Antibody mutations at the surface of a DUF6970 protein

Target, a DUF6970 domain-containing protein from Hymenobacter: MKRTLTLIMLGTLGLNACKKDEVTEDIPGCITQEVEAFTVNSTCKTTGLTTGASVKQYRFQNDLVYVFDEGSCQAGFSLVYNQKCEGIGSLGGFAGSTKINGESFSKAEFMRTIWQN

Starting Fv, with heavy (HC) and light (LC) chains each numbered sequentially: VH: DVQLQESGPSLVKPSQTLSLTCSVTGDSITTRIWSWIRKFPGNRLEYMGFVFGNGDPTYNPSLKSRISITRDTSKNQYYLDLNSVTTEDTATYYCANFRLVYWGQGTLVTVSA VL: DIVLTQSPATLSVTPGNSVSLSCRASQSIYSNLHWYQQKSHESPRLLIKYASTLESGIPSRFSGSGSGTDFTLSINSVETEDFGMYFCQQSYDILFTFGGGTKLEIK

Co-folded model of the target and the binder:
């Protein structure tokens, strides 16, 4: 039950306890815009059998990156964006890509889920 | 709005390199993923490859030994180089964004001796 | 590679009548199928995205349906500006592929 981040929407409860000024809560506006566009076209929902579309934040090569995964029932690849909303690579697809900027993405540290279908 | 414009030669001799430029206006090329597509005589379309805003490319495996897609962010342009062309490379070449929503007008390149 | 097979290759129609164009994928692509129109001497124009979503600015006489492997583009009451080529394109795999096209021509 974490109150500190849930809140975009509900703001939360008690007035003073809901304010957080953390780096992980400061998502670039251009990423927020990309998430909004992504959700409009996302049809793959999480069920007991499938993992739905998501946008997840990772720390990778000392930077924050965002993985836009359309879900197992919509696309076989994910696009990766940096803090400037530049595309920096893809994961999966016909080549089975596992590297971004020449380094295995398995080394990325999961930070949080920005959006989940 | 985003506009794309292809430029380059309309005639290339076999064994030479086909080189095309796409000029992009209305957006920075670093914020999108940019593609090259070609349409052969007979209306077959081929997705040739794309380049990420950071300059990393991905190529159709059928072309990867011959194709190079690069960009110049200071000119807001990206490029296609296709090496060792044959008459089978005669096609109309299009630049477009990754999702194929914005297209250039296309440029016909004929490969002929 | 994901192969898209369009049929028929040519479809002749009198303006005012309705038509349906078929696209079949070699494997399930879920709803990752998009439809384009290309008129003579023009670039392709996106009509339908994700099988059934009409692109902004496209007339409502165009509609799309299907999922999995079988997809249909329908044009209700064809108008003279609708004649040209129609292509399907898949985005399930990052190596996007296109169908061979259907030519819509005046009967």
């Amino acid at each position: 039950m974490k109150r500190t981040l849930t809140l975009i929407m509900l703001g939360t409860l008690g007035l003073n306890a809901c304010k957080k000024d953390e780096v992980t809560e400061d998502i670039p506006g251009c990423i927020t815009q990309e998430v909004e566009a992504f959700t409009v076209n996302s049809t793959c929902k999480t069920t007991g059998l499938t993992t739905g579309a998501s946008v997840k934040q990772y720390r990778f090569q000392n930077d924050l990156v965002y993985v836009f995964d359309e879900g197992s029932c919509q696309a076989g690849f994910s696009l990766v964006y940096n803090q400037k909303c530049e595309g920096i690579g893809s994961l999966g697809g016909f080549a089975g890509s596992t590297k971004i900027n020449g380094e295995s993405f398995s080394k990325a540290e999961f930070m949080r889920t920005i959006w989940q279908n | 709005d985003v506009q794309l414009q292809e430029s380059g030669p309309s005639l290339v001799k076999p064994s030479q390199t086909l080189s095309l430029t796409c000029s992009v206006t209305g957006d920075s090329i670093t914020t999108r993923i940019w593609s090259w597509i070609r349409k052969f005589p007979g209306n077959r379309l081929e997705y040739m490859g794309f380049v990420f805003g950071n300059g990393d490319p991905t190529y159709n495996p059928s072309l990867k030994s011959r194709i190079s897609i690069t960009r110049d962010t200071s000119k807001n342009q990206y490029y296609l180089d296709l090496n060792s062309v044959t008459t089978e490379d005669t096609a109309t070449y299009y630049c477009a964004n990754f999702r194929l929503v914005y297209w250039g007008q296309g440029t016909l390149v004929t490969v002929s001796a | 590679d994901i192969v898209l097979t369009q049929s028929p290759a040519t479809l002749s129609v009198t303006p005012g009548n309705s038509v349906s164009l078929s696209c079949r994928a070699s494997q399930s692509i879920y709803s990752n199928l998009h439809w384009y129109q290309q008129k003579s001497h023009e670039s392709p124009r996106l009509l339908i995205k994700y099988a059934s979503t009409l692109e902004s600015g496209i007339p409502s006489r165009f509609s799309g349906s299907g999922s999995g492997t079988d997809f249909t583009l329908s044009i209700n009451s064809v108008e003279t500006e609708d004649f040209g080529m129609y292509f399907c394109q898949q985005s399930y795999d990052i190596l996007f592929t296109f169908g061979g096209g259907t030519k819509l021509e005046i009967k």

Every structure and outcome here is a computed prediction, not a laboratory measurement.

1. Q: Is the HC F52Y variant a stronger binder than the starting design? A: Yes, it is predicted to be stronger. This CDR-H2 ring stays against target G87 and G89, leaves L79 and I88, and now hydrogen-bonds to S90. The added hydroxyl plausibly suits that polar neighbor, although several LC contacts also shift. This variant becomes the baseline.

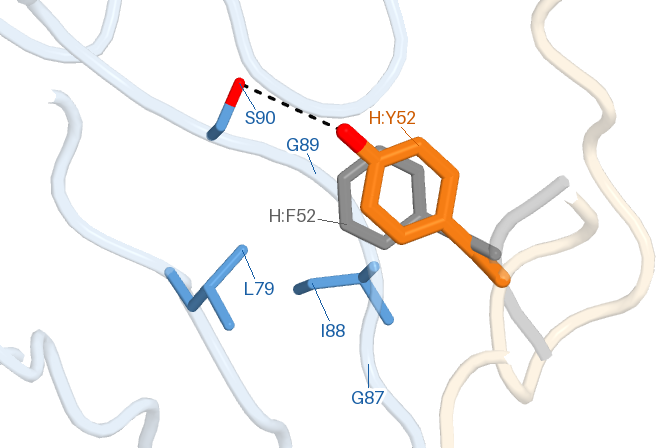
HC F52Y beside target L79 and G87 to S90, with the old side chain gray, the new one orange and target residues blue. Here and below, any dashes link polar atoms that lie close in one sampled model; the description keeps to bonds found in a majority of the models.

2. Q: Does binding get worse or better with HC R32K and I33L plus LC S31T and Y92F? A: Better, by prediction. In CDR-H1, HC K32 forms a salt bridge with target E34, which arginine only grazed, and HC L33 reaches target Y81 as well as L79. The two LC positions keep their contacts. That points toward the HC pair, but no single mutation can take the credit. All four join the baseline.

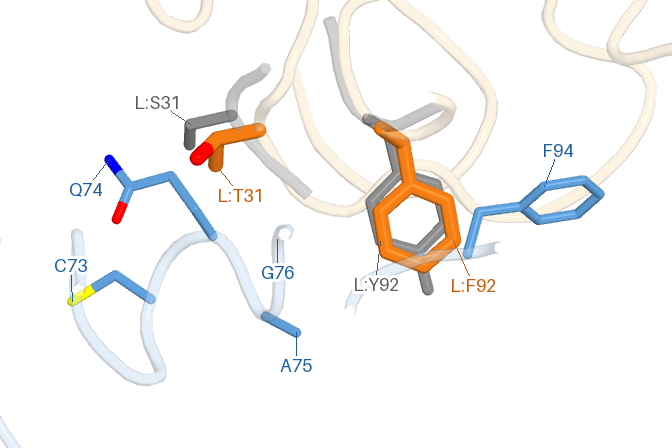
LC Y92F and S31T with target C73, Q74, A75, G76 and F94.

3. Q: Should I prioritize LC N32E when choosing binders to make? A: No, predicted binding falls sharply. The CDR-L1 asparagine rests against target Q74 and hydrogen-bonds to its backbone, while the variant cannot be placed reliably. Glutamate is longer, charged and unable to donate a hydrogen bond, any of which could spoil the fit. The baseline stands.

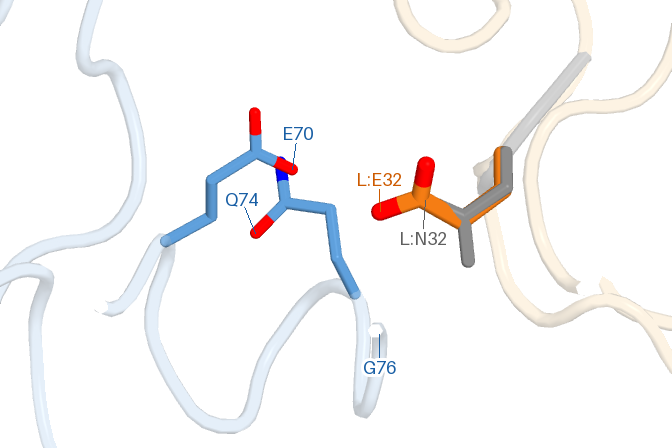
LC N32E, laid onto the earlier design's pose, with target E70, Q74 and G76.

4. Q: What happens to binding with HC L33Y and F98G plus LC Y50H and F92Y? A: It is predicted to get much weaker. In the baseline, HC L33 and F98 together cover target F77, L79 and Y81, LC Y50 hydrogen-bonds to target E70, and LC F92 meets target A75, G76 and F94. The variant has no dependable bound arrangement. Removing the HC F98 ring could leave a cavity, but the four effects cannot be separated. None is kept.

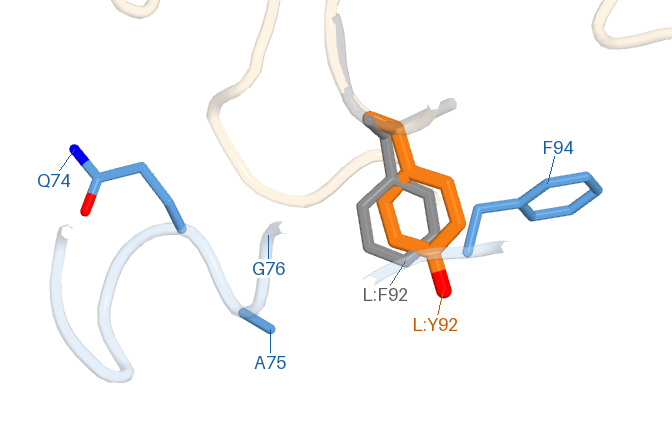
LC F92Y with target Q74, A75, G76 and F94.

5. Q: Is HC T58V worth pursuing? A: Yes, it is expected to bind better. Neither threonine nor the similarly shaped, nonpolar valine holds a lasting target contact from this CDR-H2 position. HC Y52 gains a hydrogen bond to the target S90 backbone, so the benefit may be indirect, through how the loop sits. The baseline now includes it.

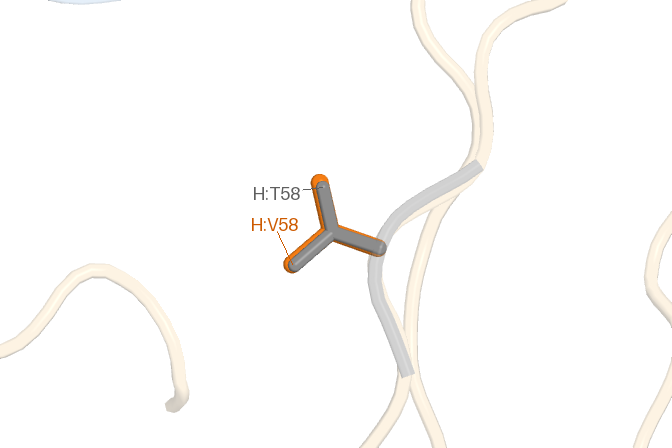
HC T58V, with no target residue close enough to draw.

6. Q: How does HC N54Y affect affinity? A: Computed affinity decreases greatly. This CDR-H2 residue keeps its backbone hydrogen bond with target G87 but trades contact with I88 for E86. HC G53 loses its own bond to target G87, and HC L33 leaves target Y81. The bulky ring probably unsettles a closely fitted loop, and a new backbone bond between LC F92 and target G76 does not compensate. Asparagine stays.

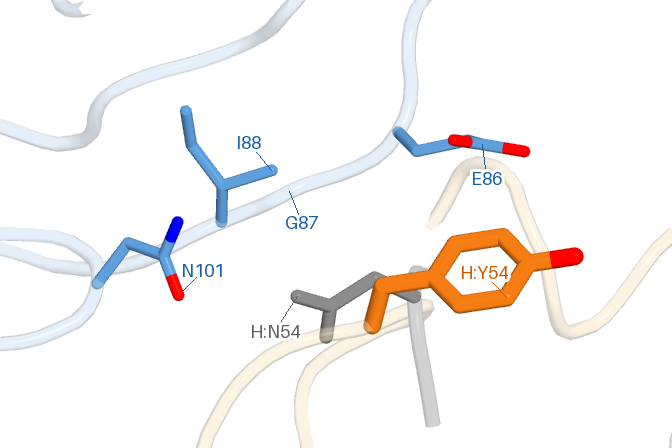
HC N54Y with target E86, G87, I88 and N101.

7. Q: Does HC N54I with LC S91R, I94V and F96H make a stronger binder than the baseline? A: No, a far weaker one is predicted. In CDR-L3, LC H96 loses phenylalanine's contact with target F77, LC V94 keeps its own, and LC R91 only skims the surface. HC I54 adds contact with target E86. Despite new hydrogen bonds elsewhere, the HC K32 salt bridge disappears and HC F98 leaves target L79. The cause could lie in either chain, and all four are dropped.

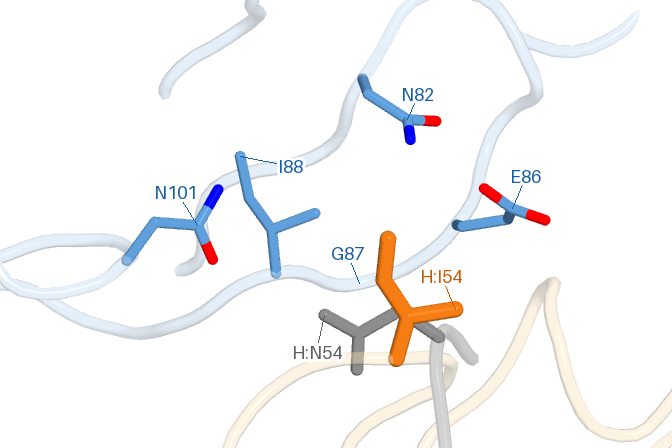
HC N54I with target N82, E86, G87, I88 and N101.

8. Q: Can you tell me whether binding gets worse or better with HC Y52Q? A: Much worse, according to the prediction. Tyrosine lies over target G87 and G89 and hydrogen-bonds to S90, while glutamine leaves the placement of the Fv uncertain. Glutamine can also form hydrogen bonds, so the likely missing feature is a flat ring against the glycines. Tyrosine remains.

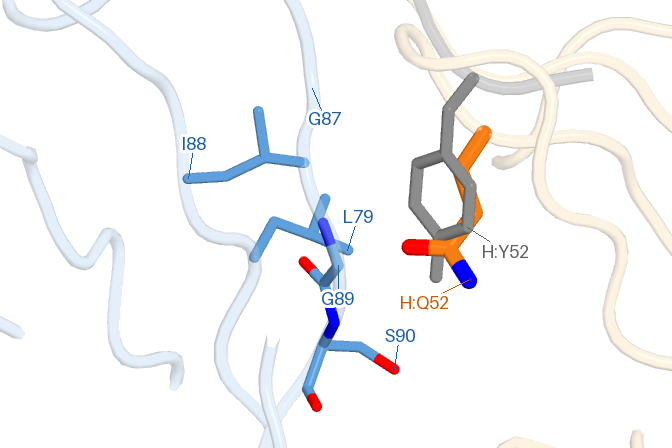
HC Y52Q with target L79 and G87 to S90.

9. Q: Should I give HC R99N priority? A: No, modelled binding falls. The CDR-H3 arginine forms a salt bridge with target E70 and leans on F77, whereas asparagine maintains no target contact. It is neutral and probably too short to reach. The baseline is unchanged.

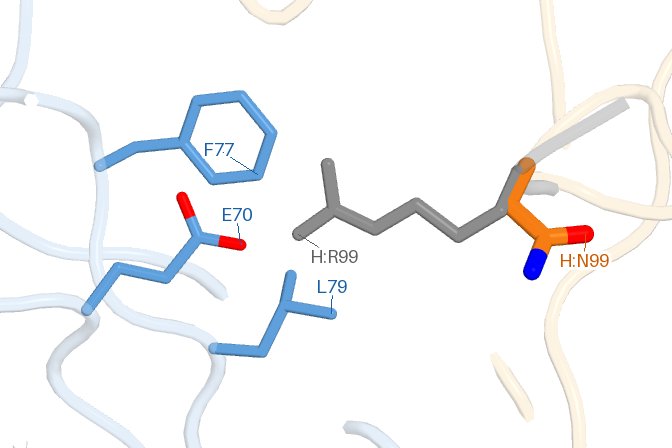
HC R99N with target E70, F77 and L79.

10. Q: What happens if we go with LC T31S? A: Predicted binding is roughly unchanged. In CDR-L1, threonine merely brushes target C73 and Q74, and serine brushes only Q74. This reverses one mutation from step 2, suggesting that it contributed little there. The baseline keeps threonine.

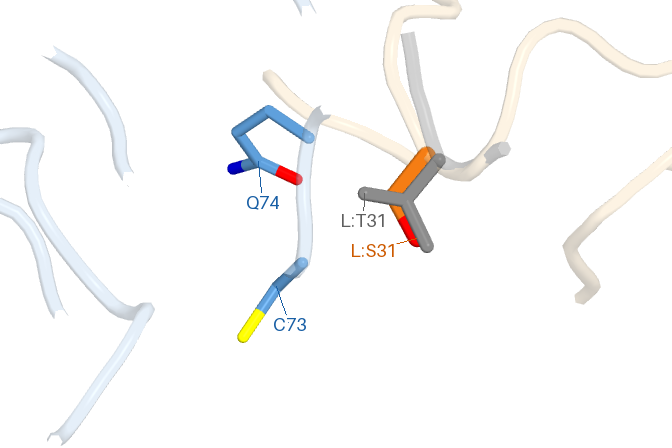
LC T31S with target C73 and Q74.

11. Q: Is the HC T31I variant worth pursuing? A: No, it is predicted to bind worse. Both side chains touch target C85 from CDR-H1, but nearby HC L33 loses target Y81. The larger isoleucine, which lacks a hydroxyl, may nudge the loop out of position. It is not carried forward.

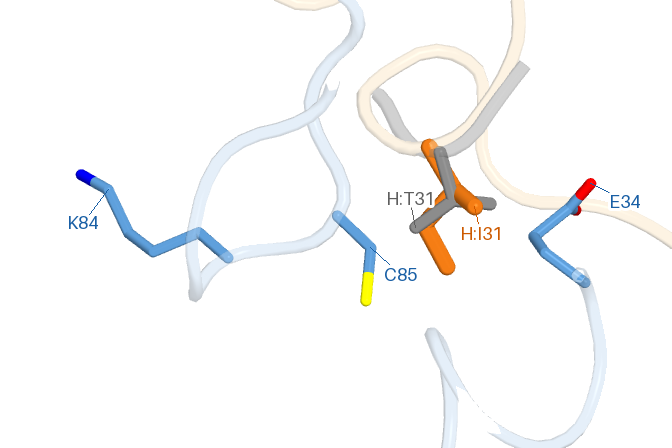
HC T31I with target E34, K84 and C85.

12. Q: What is the effect of LC Q27R on affinity? A: No discernible effect is predicted. Either residue rests on target F94 from CDR-L1, and arginine gains no salt bridge. Their similar hydrocarbon stems may serve equally well against the ring. Glutamine stays in the baseline.

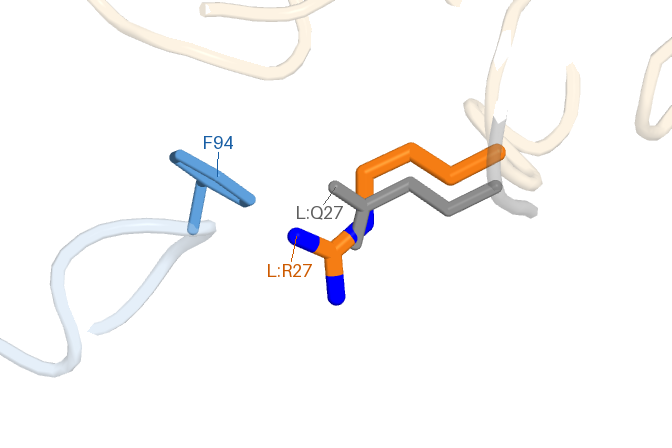
LC Q27R with target F94.

13. Q: Is the variant with HC T30S and G53H plus LC T53V and F92L stronger than the baseline? A: No, its computed binding is far weaker. LC L92 only grazes target A75, G76 and F94, where phenylalanine sits snugly. HC H53 adds contacts with target E86 and G87, but its neighbors HC Y52 and N54 lose hydrogen bonds to the target backbone. The other two positions remain peripheral. A missing ring and a crowded CDR-H2 are both plausible causes, though neither is isolated. The baseline holds.

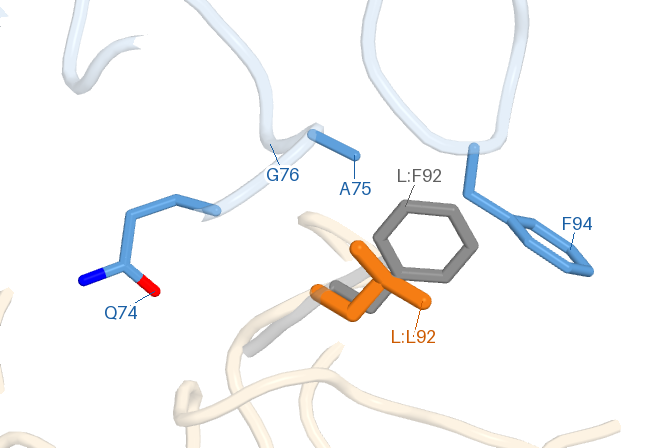
LC F92L with target Q74, A75, G76 and F94.

14. Q: Is binding worse or better with HC L33F? A: Worse, as modelled. Phenylalanine retains target L79 and Y81 and also reaches G87, but HC Y52 loses its bond to the target S90 backbone. The ring may crowd that tyrosine, offsetting the added contact. Leucine is retained.

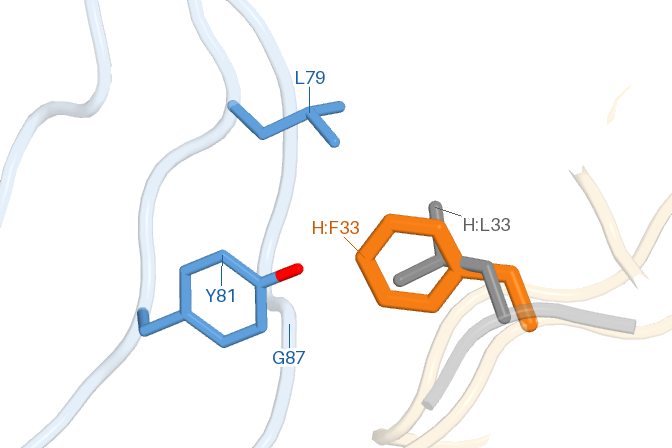
HC L33F with target L79, Y81 and G87.

15. Q: Should I prioritize HC F98L? A: No, binding is expected to fall. In CDR-H3, leucine keeps target L79 but loses F77, and HC L33 comes away from target L79 and Y81. LC F92 gains a backbone bond to target F94, yet the hydrophobic cluster seems to need the larger, aromatic side chain. Phenylalanine stays.

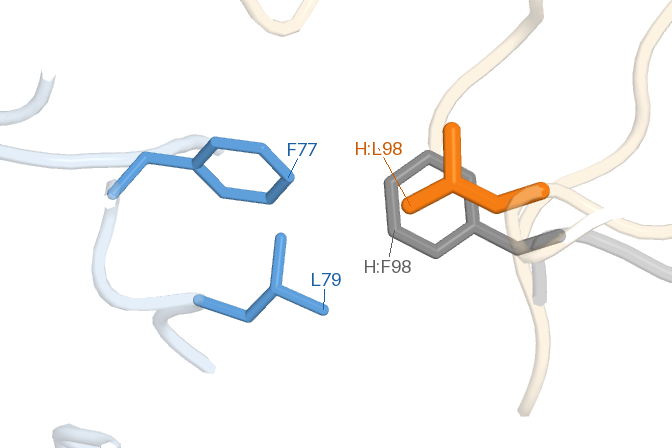
HC F98L with target F77 and L79.

The best design is the baseline from step 5, carrying HC R32K, I33L, F52Y and T58V with LC S31T and Y92F. It is predicted to bind far better than the start, with a confidently modelled interface.

Final design: VH: DVQLQESGPSLVKPSQTLSLTCSVTGDSITTKLWSWIRKFPGNRLEYMGFVYGNGDPVYNPSLKSRISITRDTSKNQYYLDLNSVTTEDTATYYCANFRLVYWGQGTLVTVSA VL: DIVLTQSPATLSVTPGNSVSLSCRASQSIYTNLHWYQQKSHESPRLLIKYASTLESGIPSRFSGSGSGTDFTLSINSVETEDFGMYFCQQSFDILFTFGGGTKLEIK

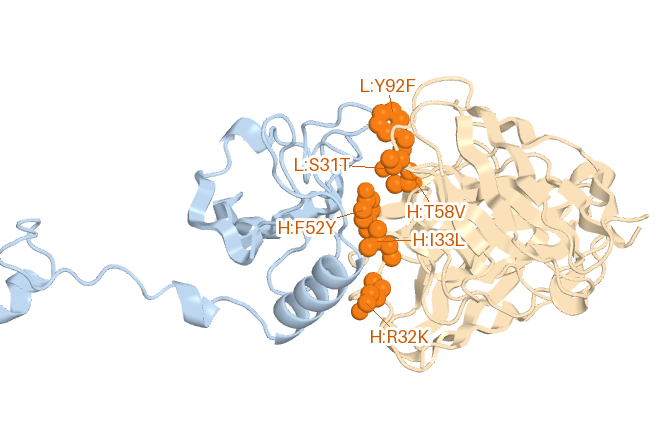
The final complex, with the target pale blue, the binder pale orange and side chains that differ from the start as orange spheres.

The predictions favor a binder that covers the hydrophobic target residues F77, L79 and Y81, using phenylalanine at HC 98 and leucine at HC 33, joined by LC I94 and F96. Along target G87 to S90, they favor a ring with a hydroxyl at HC 52, beside compact HC G53 and N54 that pair with the backbone. HC V58 appears to help indirectly. Long, positive side chains at HC 32 and 99 meet target E34 and E70. LC N32 offers a neutral amide to the target Q74 backbone, while the LC F92 ring covers target A75, G76 and F94.

LC 27 and 31 tolerate the mutations tried. The predictions argue against extra bulk at HC 31, 33 or 54, loss of the ring at HC 52 or 98, a short neutral residue at HC 99, and glutamate at LC 32.